# Side-chain substitutions in a minibinder against a Serratia protein

The target is the surface composition regulator from Serratia.

Target sequence: MVNSVNRHLAAYSSNMDFLASSIALMEWQGREIDAGKVAGNMSESQSHLFFERLNYFRQLYQATSMAEHSL

Starting binder sequence: PKEITADELKRELALRYVRTNLGVSPELEAMSNGELFELLPEFAEFVGSELEPYGHDEYDFIAALREAIKEEAAQ

Here is the predicted structure of the unmutated complex.
Amino acid sequence: MVNSVNRHLAAYSSNMDFLASSIALMEWQGREIDAGKVAGNMSESQSHLFFERLNYFRQLYQATSMAEHSL
Amino acid sequence: PKEITADELKRELALRYVRTNLGVSPELEAMSNGELFELLPEFAEFVGSELEPYGHDEYDFIAALREAIKEEAAQ
Repeated sequence: MVNSVNRHLAAYSSNMDFLASSIALMEWQGREIDAGKVAGNMSESQSHLFFERLNYFRQLYQATSMAEHSL
Repeated sequence: PKEITADELKRELALRYVRTNLGVSPELEAMSNGELFELLPEFAEFVGSELEPYGHDEYDFIAALREAIKEEAAQ
């Protein structure tokens, strides 16, 4: 049972998570990315969500790196 | 250069989306840019708005996605 609000929220969260995880992965691979520029067209609430998800994925990839005893 | 370029960002997002969401198939390889846009218009518009600070739009992303499909199919 999915209503249009739930479907919209899931789709938006999925798109935001795709973007945030992609950025975090590129950073983990050594790329330098200006996350503020990526979020430049986002509303304040969208930007807040984006950075929240970005930090989550950053921590996820950092945990993988720490298994190898690196910074 | 240290910072990712607009073309690199566009390409990396497209490749990742193909690898994680679309996969490859003869049907996808045969799609025009317009057909591909109609398959995922909300996603293309979302990514396009995030590429605008780099000077790219949703149609630039769709072109990159089509190239990513070809690249992945060739592997």

Every structure and effect on binding described here is a computational prediction, plausible perhaps, but not measured.

## Helix 4 and the N-terminal loop

The first candidate, p.Phe43Tyr in binder helix 4, is predicted to bind more weakly than the starting design, which serves as the reference until a candidate improves on it. Phe43 rests against target Phe18, and tyrosine keeps that contact while also reaching target Asn15. The contacts offer no clear reason for the loss.

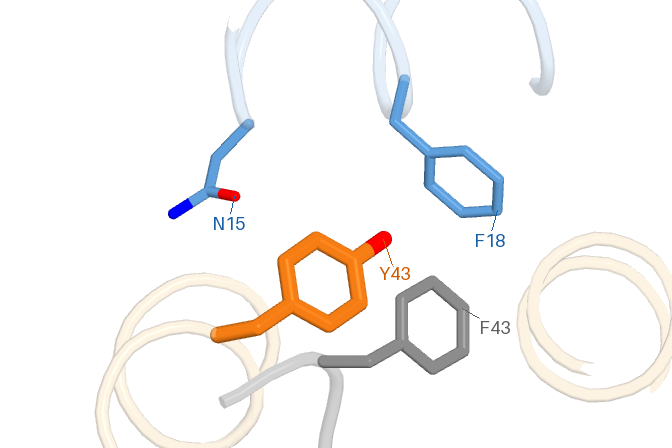
Close-up of p.Phe43Tyr, with the old side chain in gray, the new one in orange, and target Asn15 and Phe18 in blue. Each close-up shows one of several predicted models, with close polar atoms joined by dashes; only those that persist from model to model count as bonds in the text.

Further along helix 4, p.Glu52Met is predicted to be neutral. Methionine only grazes target Asn41, to which glutamate makes a hydrogen bond, and binder Glu50 loses contact with target Leu19. Neither interaction seems essential, and the reference stays.

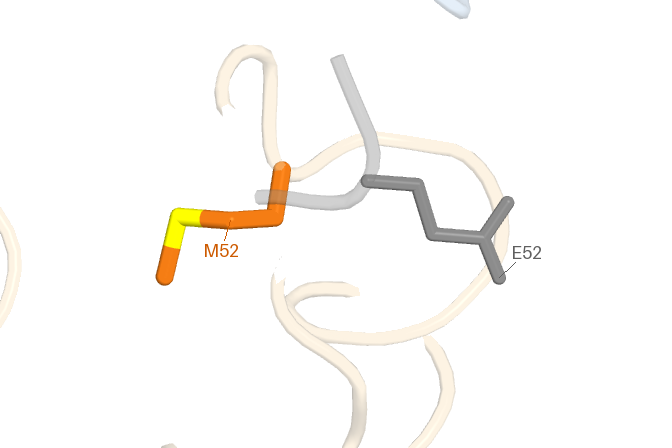
Close-up of p.Glu52Met, with the old binder laid onto the new pose and no target residue near enough to draw.

The nearby substitution p.Tyr54Leu leaves predicted binding about the same. Tyrosine lies against target Lys37 and Val38, whereas leucine finds no lasting partner. Binder Glu50 and Glu52 also lose their respective contacts with target Leu19 and Asn41. The contacts do not explain this tolerance, and Tyr54 is kept.

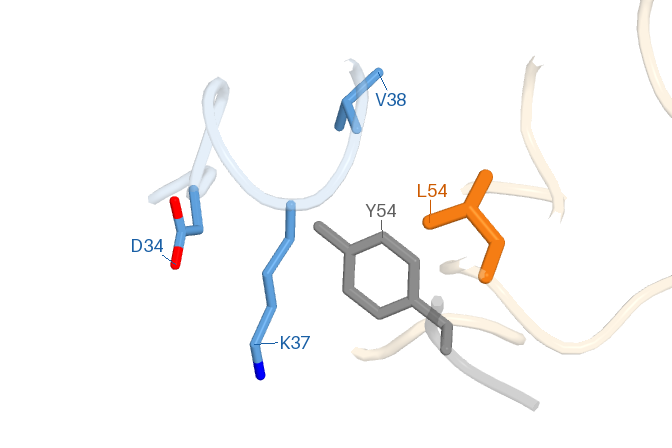
The p.Tyr54Leu site with target Asp34, Lys37 and Val38.

In the binder's N-terminal loop, p.Glu3Phe is computed to be neutral. It removes a negative charge near target Asp34 and lays a ring against target Glu32, Ile33 and Asp34. These contacts apparently add little, and the substitution is not carried forward.

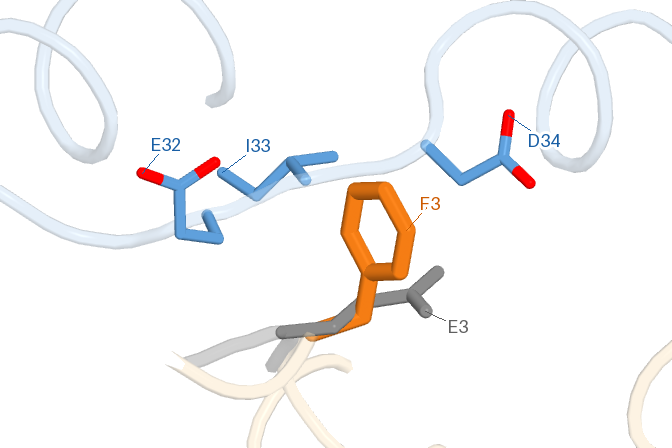
The p.Glu3Phe site with target Glu32, Ile33 and Asp34.

Back in helix 4, p.Val47Phe is a predicted gain. Valine has no steady contact with the target, but phenylalanine reaches target Phe18 and Leu19. Binder Phe46 gains contact with target Tyr12, and binder Glu3 with target Glu32, while binder Phe43, Glu50 and Glu52 let go of target Phe18, Leu19 and Asn41, respectively. Covering the hydrophobic patch with a large ring probably outweighs those losses. This candidate becomes the reference.

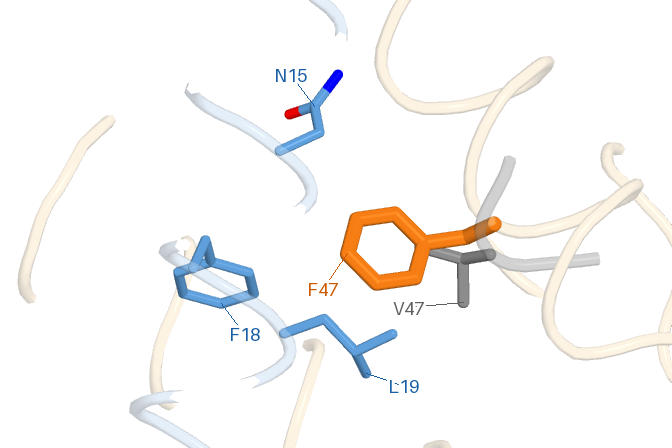
The p.Val47Phe site with target Asn15, Phe18 and Leu19.

## Around target Arg31 to Val38

With Phe47 in place, p.Tyr54Ile is predicted to be strongly deleterious. Tyrosine covers target Lys37 and Val38, but the isoleucine candidate cannot be placed reliably on the target. A shorter, beta-branched side chain may fit this helical site less well than tyrosine or leucine, although leucine was assessed on a different reference.

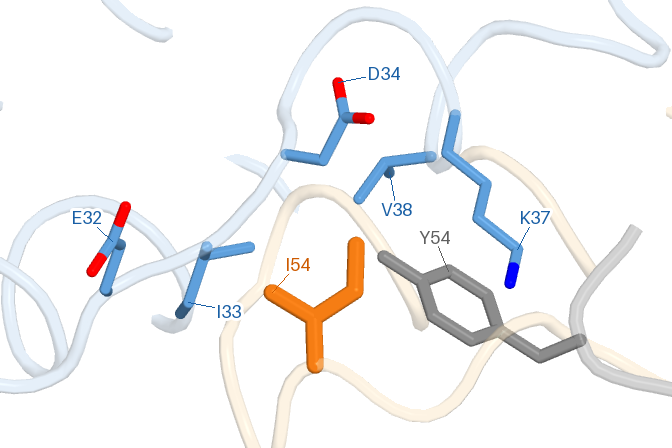
The p.Tyr54Ile candidate laid onto the reference pose, with target Glu32, Ile33, Asp34, Lys37 and Val38.

In binder helix 1, p.Glu8Asp brings a large predicted loss. Glu8 forms a salt bridge with target Arg31, and with aspartate the binding mode becomes uncertain. The charge is the same but the side chain is one methylene shorter, which suggests that reach matters. Aspartate's lower helix propensity may contribute too.

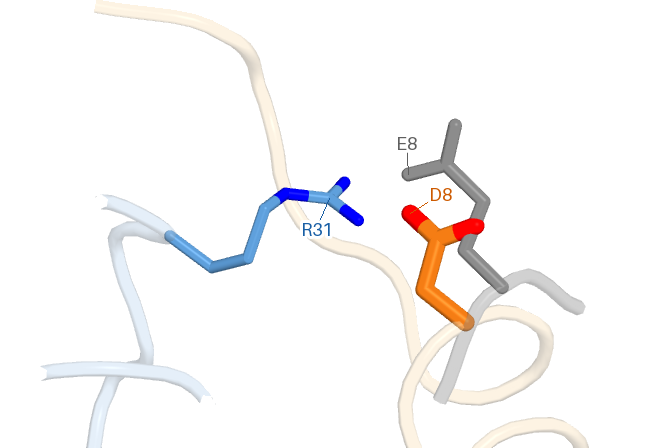
The p.Glu8Asp candidate laid onto the reference pose, with target Arg31.

The loop substitution p.Glu3Leu makes no appreciable difference to predicted binding. Glutamate touches target Glu32 and sits near the like-charged Asp34. Leucine contacts both of these and target Ile33, and binder Leu13 picks up target Phe18. As with phenylalanine, extra nonpolar surface here seems to count for little, so Glu3 stays.

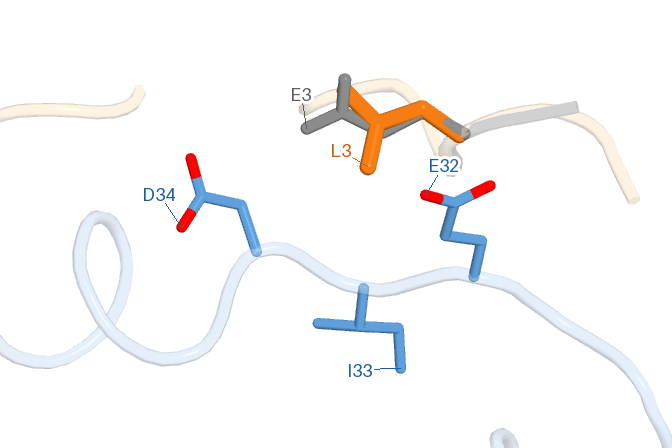
The p.Glu3Leu site with target Glu32, Ile33 and Asp34.

One residue along, p.Ile4Tyr is predicted to weaken binding greatly. Ile4 nestles against target Arg31 and Ile33 while its backbone forms a hydrogen bond with that of target Glu32. The tyrosine candidate yields no dependable complex, perhaps because a long ring with a polar tip cannot fit where the two loops meet.

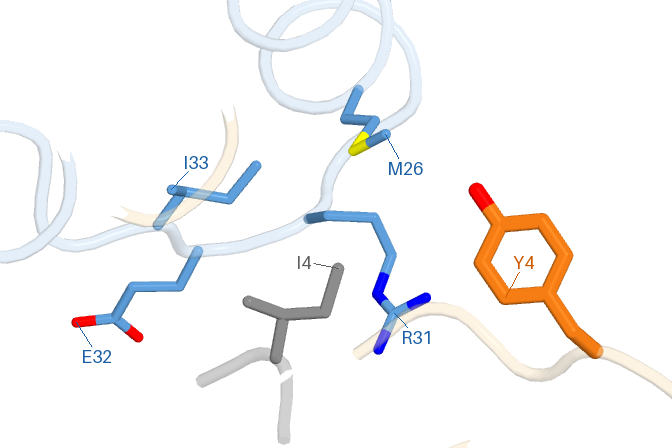
The p.Ile4Tyr candidate laid onto the reference pose, with target Met26, Arg31, Glu32 and Ile33.

At the same position, p.Ile4Lys is computed to be highly unfavorable. Its placement on the target is uncertain, so its contacts cannot be trusted. Lysine would trade isoleucine's compact hydrophobic contact with target Ile33 for a positive charge near target Arg31, a likely mismatch.

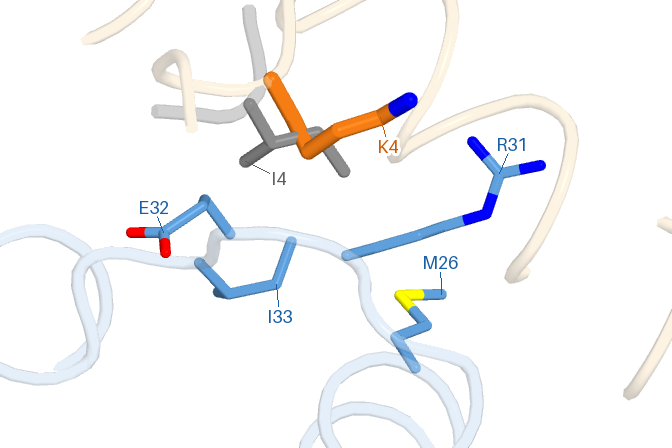
The p.Ile4Lys site with target Met26, Arg31, Glu32 and Ile33.

## Facing the target helices

The helix 1 candidate p.Arg16Asp is predicted to bind far more weakly. Arg16 stretches across target Phe18, Ser22 and Leu25 and makes hydrogen bonds to target Ser21 and Ser22. With aspartate, no convincing arrangement emerges. Its short carboxylate side chain probably replaces neither arginine's long contact surface nor its hydrogen-bond donors.

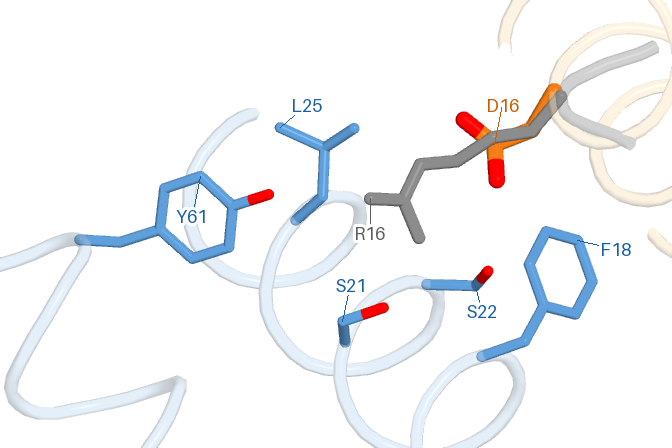
The p.Arg16Asp candidate laid onto the reference pose, with target Phe18, Ser21, Ser22, Leu25 and Tyr61.

In helix 4, p.Tyr54Ala is a large predicted loss. The ring that rests on target Lys37 and Val38 is removed, and the binder's position becomes poorly defined. Together with the isoleucine result, this suggests that both size and shape matter here, even though leucine is tolerated in the starting design.

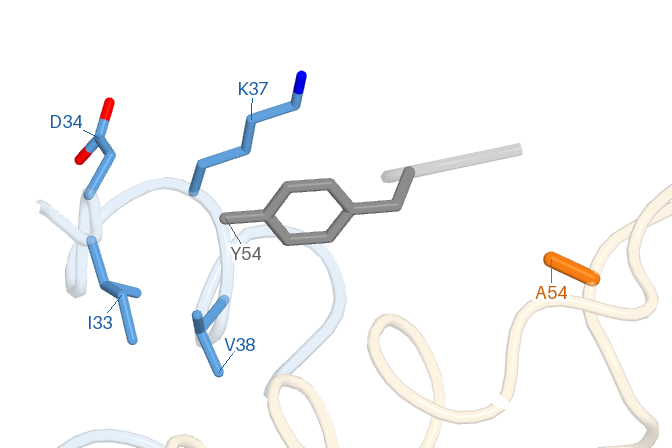
The p.Tyr54Ala candidate laid onto the reference pose, with target Ile33, Asp34, Lys37 and Val38.

One helical turn earlier, p.Glu50Val is predicted to be beneficial. Glutamate touches target Met42, whereas valine meets target Leu19. Binder Phe43 regains target Phe18 and binder Glu52 regains its hydrogen bond to target Asn41, while binder Glu3 and Leu13 lose target Glu32 and Leu19, respectively. A small nonpolar side chain plausibly suits these hydrophobic neighbors better than a charge does. The reference now carries Phe47 and Val50.

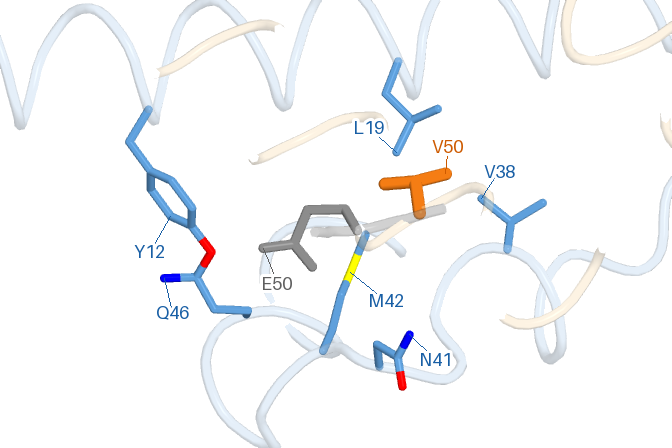
The p.Glu50Val site with target Tyr12, Leu19, Val38, Asn41, Met42 and Gln46.

## Facing the target loops

Next door in helix 4, p.Ser49Tyr is predicted to weaken binding. Both serine and tyrosine make a hydrogen bond to target Asn41 through the binder backbone, so the larger side chain gains no new partner. The contacts leave the loss unexplained, and Ser49 is retained.

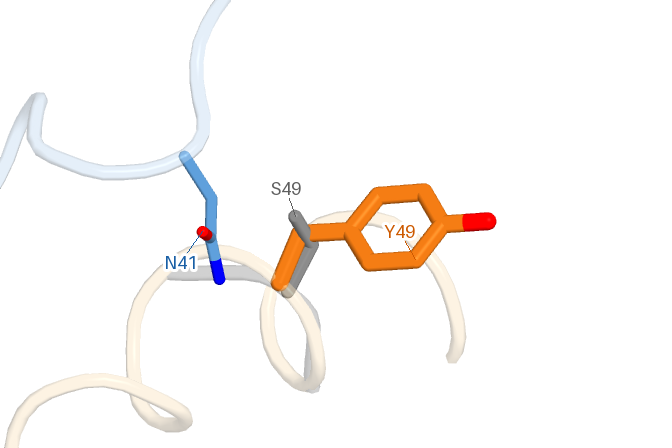
The p.Ser49Tyr site with target Asn41.

In the N-terminal loop, p.Ile4Phe is computed to be unfavorable. Phenylalanine preserves the backbone hydrogen bond with target Glu32 and the contact with target Ile33, and adds target Met26 and Arg31. Touching more residues need not mean a better fit. With tyrosine and lysine also disfavored, the site appears to prefer a compact aliphatic side chain.

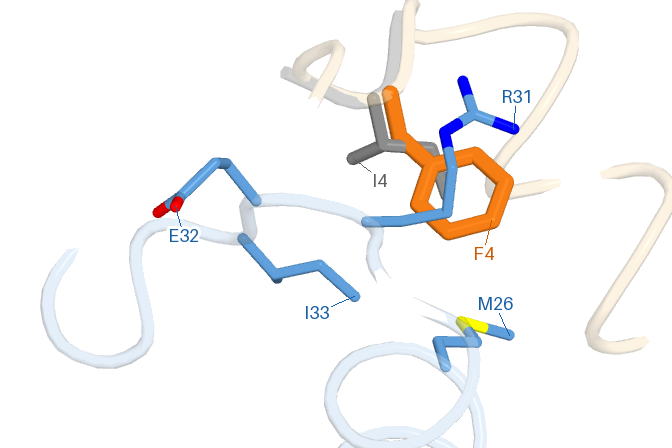
The p.Ile4Phe site with target Met26, Arg31, Glu32 and Ile33.

## Around target Asn15 to Leu19

The helix 4 candidate p.Phe43Glu is predicted to bind more tightly. Glutamate gives up the ring's contact with target Phe18 and only brushes target Asn15, but binder Leu13 recovers target Leu19 and binder Phe47 extends to target Asn15. With Phe47 covering the patch, a second ring may be redundant or may crowd its neighbors. This candidate becomes the reference.

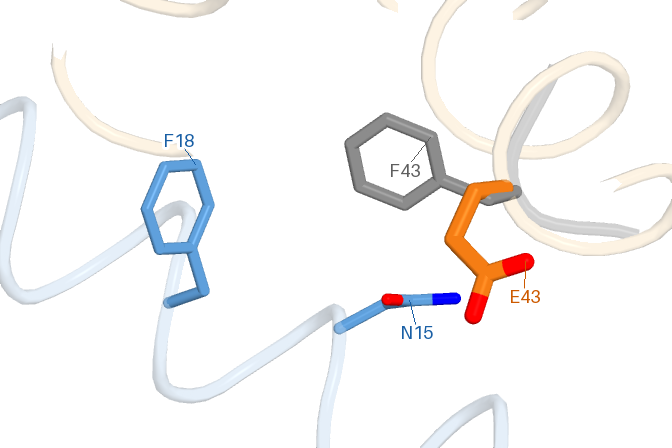
The p.Phe43Glu site with target Asn15 and Phe18.

On the same helix, p.Val50Lys is predicted to be deleterious. Lysine keeps valine's contact with target Leu19 and also reaches target Met42, but binder Glu52 loses its hydrogen bond to target Asn41. Since valine outranks both glutamate and lysine, a charge of either sign is probably costly here, and Val50 stays.

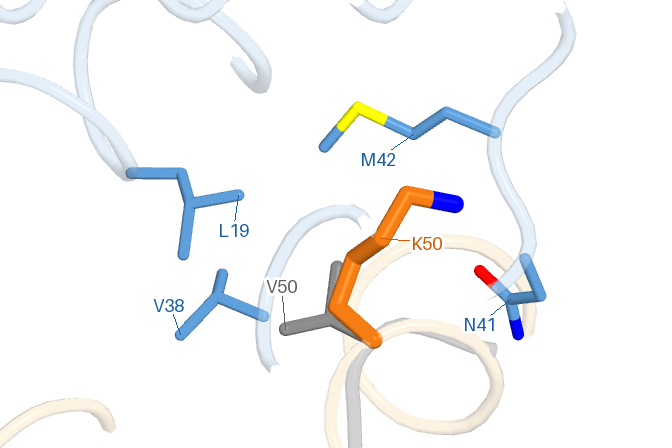
The p.Val50Lys site with target Leu19, Val38, Asn41 and Met42.

## The whole interface

The best design overall is p.Val47Phe + p.Glu50Val + p.Phe43Glu. It is predicted to bind far more tightly than the starting design, and its interface is modelled with confidence.

Final binder sequence: PKEITADELKRELALRYVRTNLGVSPELEAMSNGELFELLPEEAEFFGSVLEPYGHDEYDFIAALREAIKEEAAQ

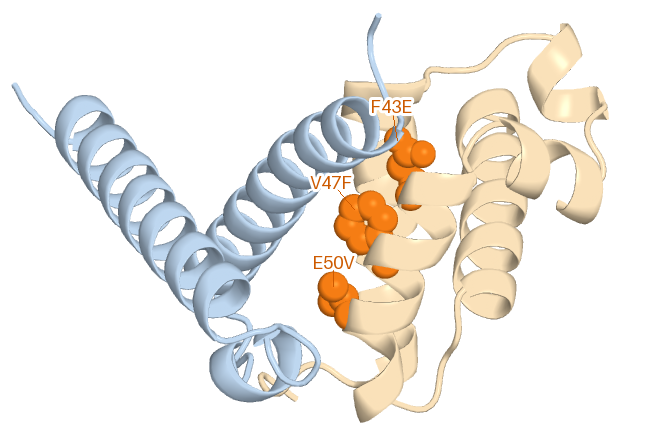
The final complex, with the target in pale blue, the binder in pale orange, and binder Glu43, Phe47 and Val50 as orange spheres.

The predictions favor a binder that covers the hydrophobic patch around target Phe18 and Leu19, with an aromatic ring at binder position 47 and a small nonpolar side chain at 50. Binder Leu13, Tyr17 and Phe46 share this patch, and binder Leu9 and Glu12 meet target Met26, although no candidate tests those positions. Alongside Phe47 and Val50, glutamate is favored over phenylalanine at 43.

Around that patch, the predictions favor a compact isoleucine at binder position 4 against target Ile33, a glutamate at 8 long enough to reach target Arg31, an arginine at 16 for target Ser21 and Ser22, and a large side chain such as tyrosine at 54 beside target Lys37 and Val38. Binder positions 3 and 52 accept the hydrophobic substitutions tried without predicted benefit. The predictions argue against rings or lysine at 4, aspartate at 8 or 16, tyrosine at 43 or 49, a charge at 50, and alanine or isoleucine at 54.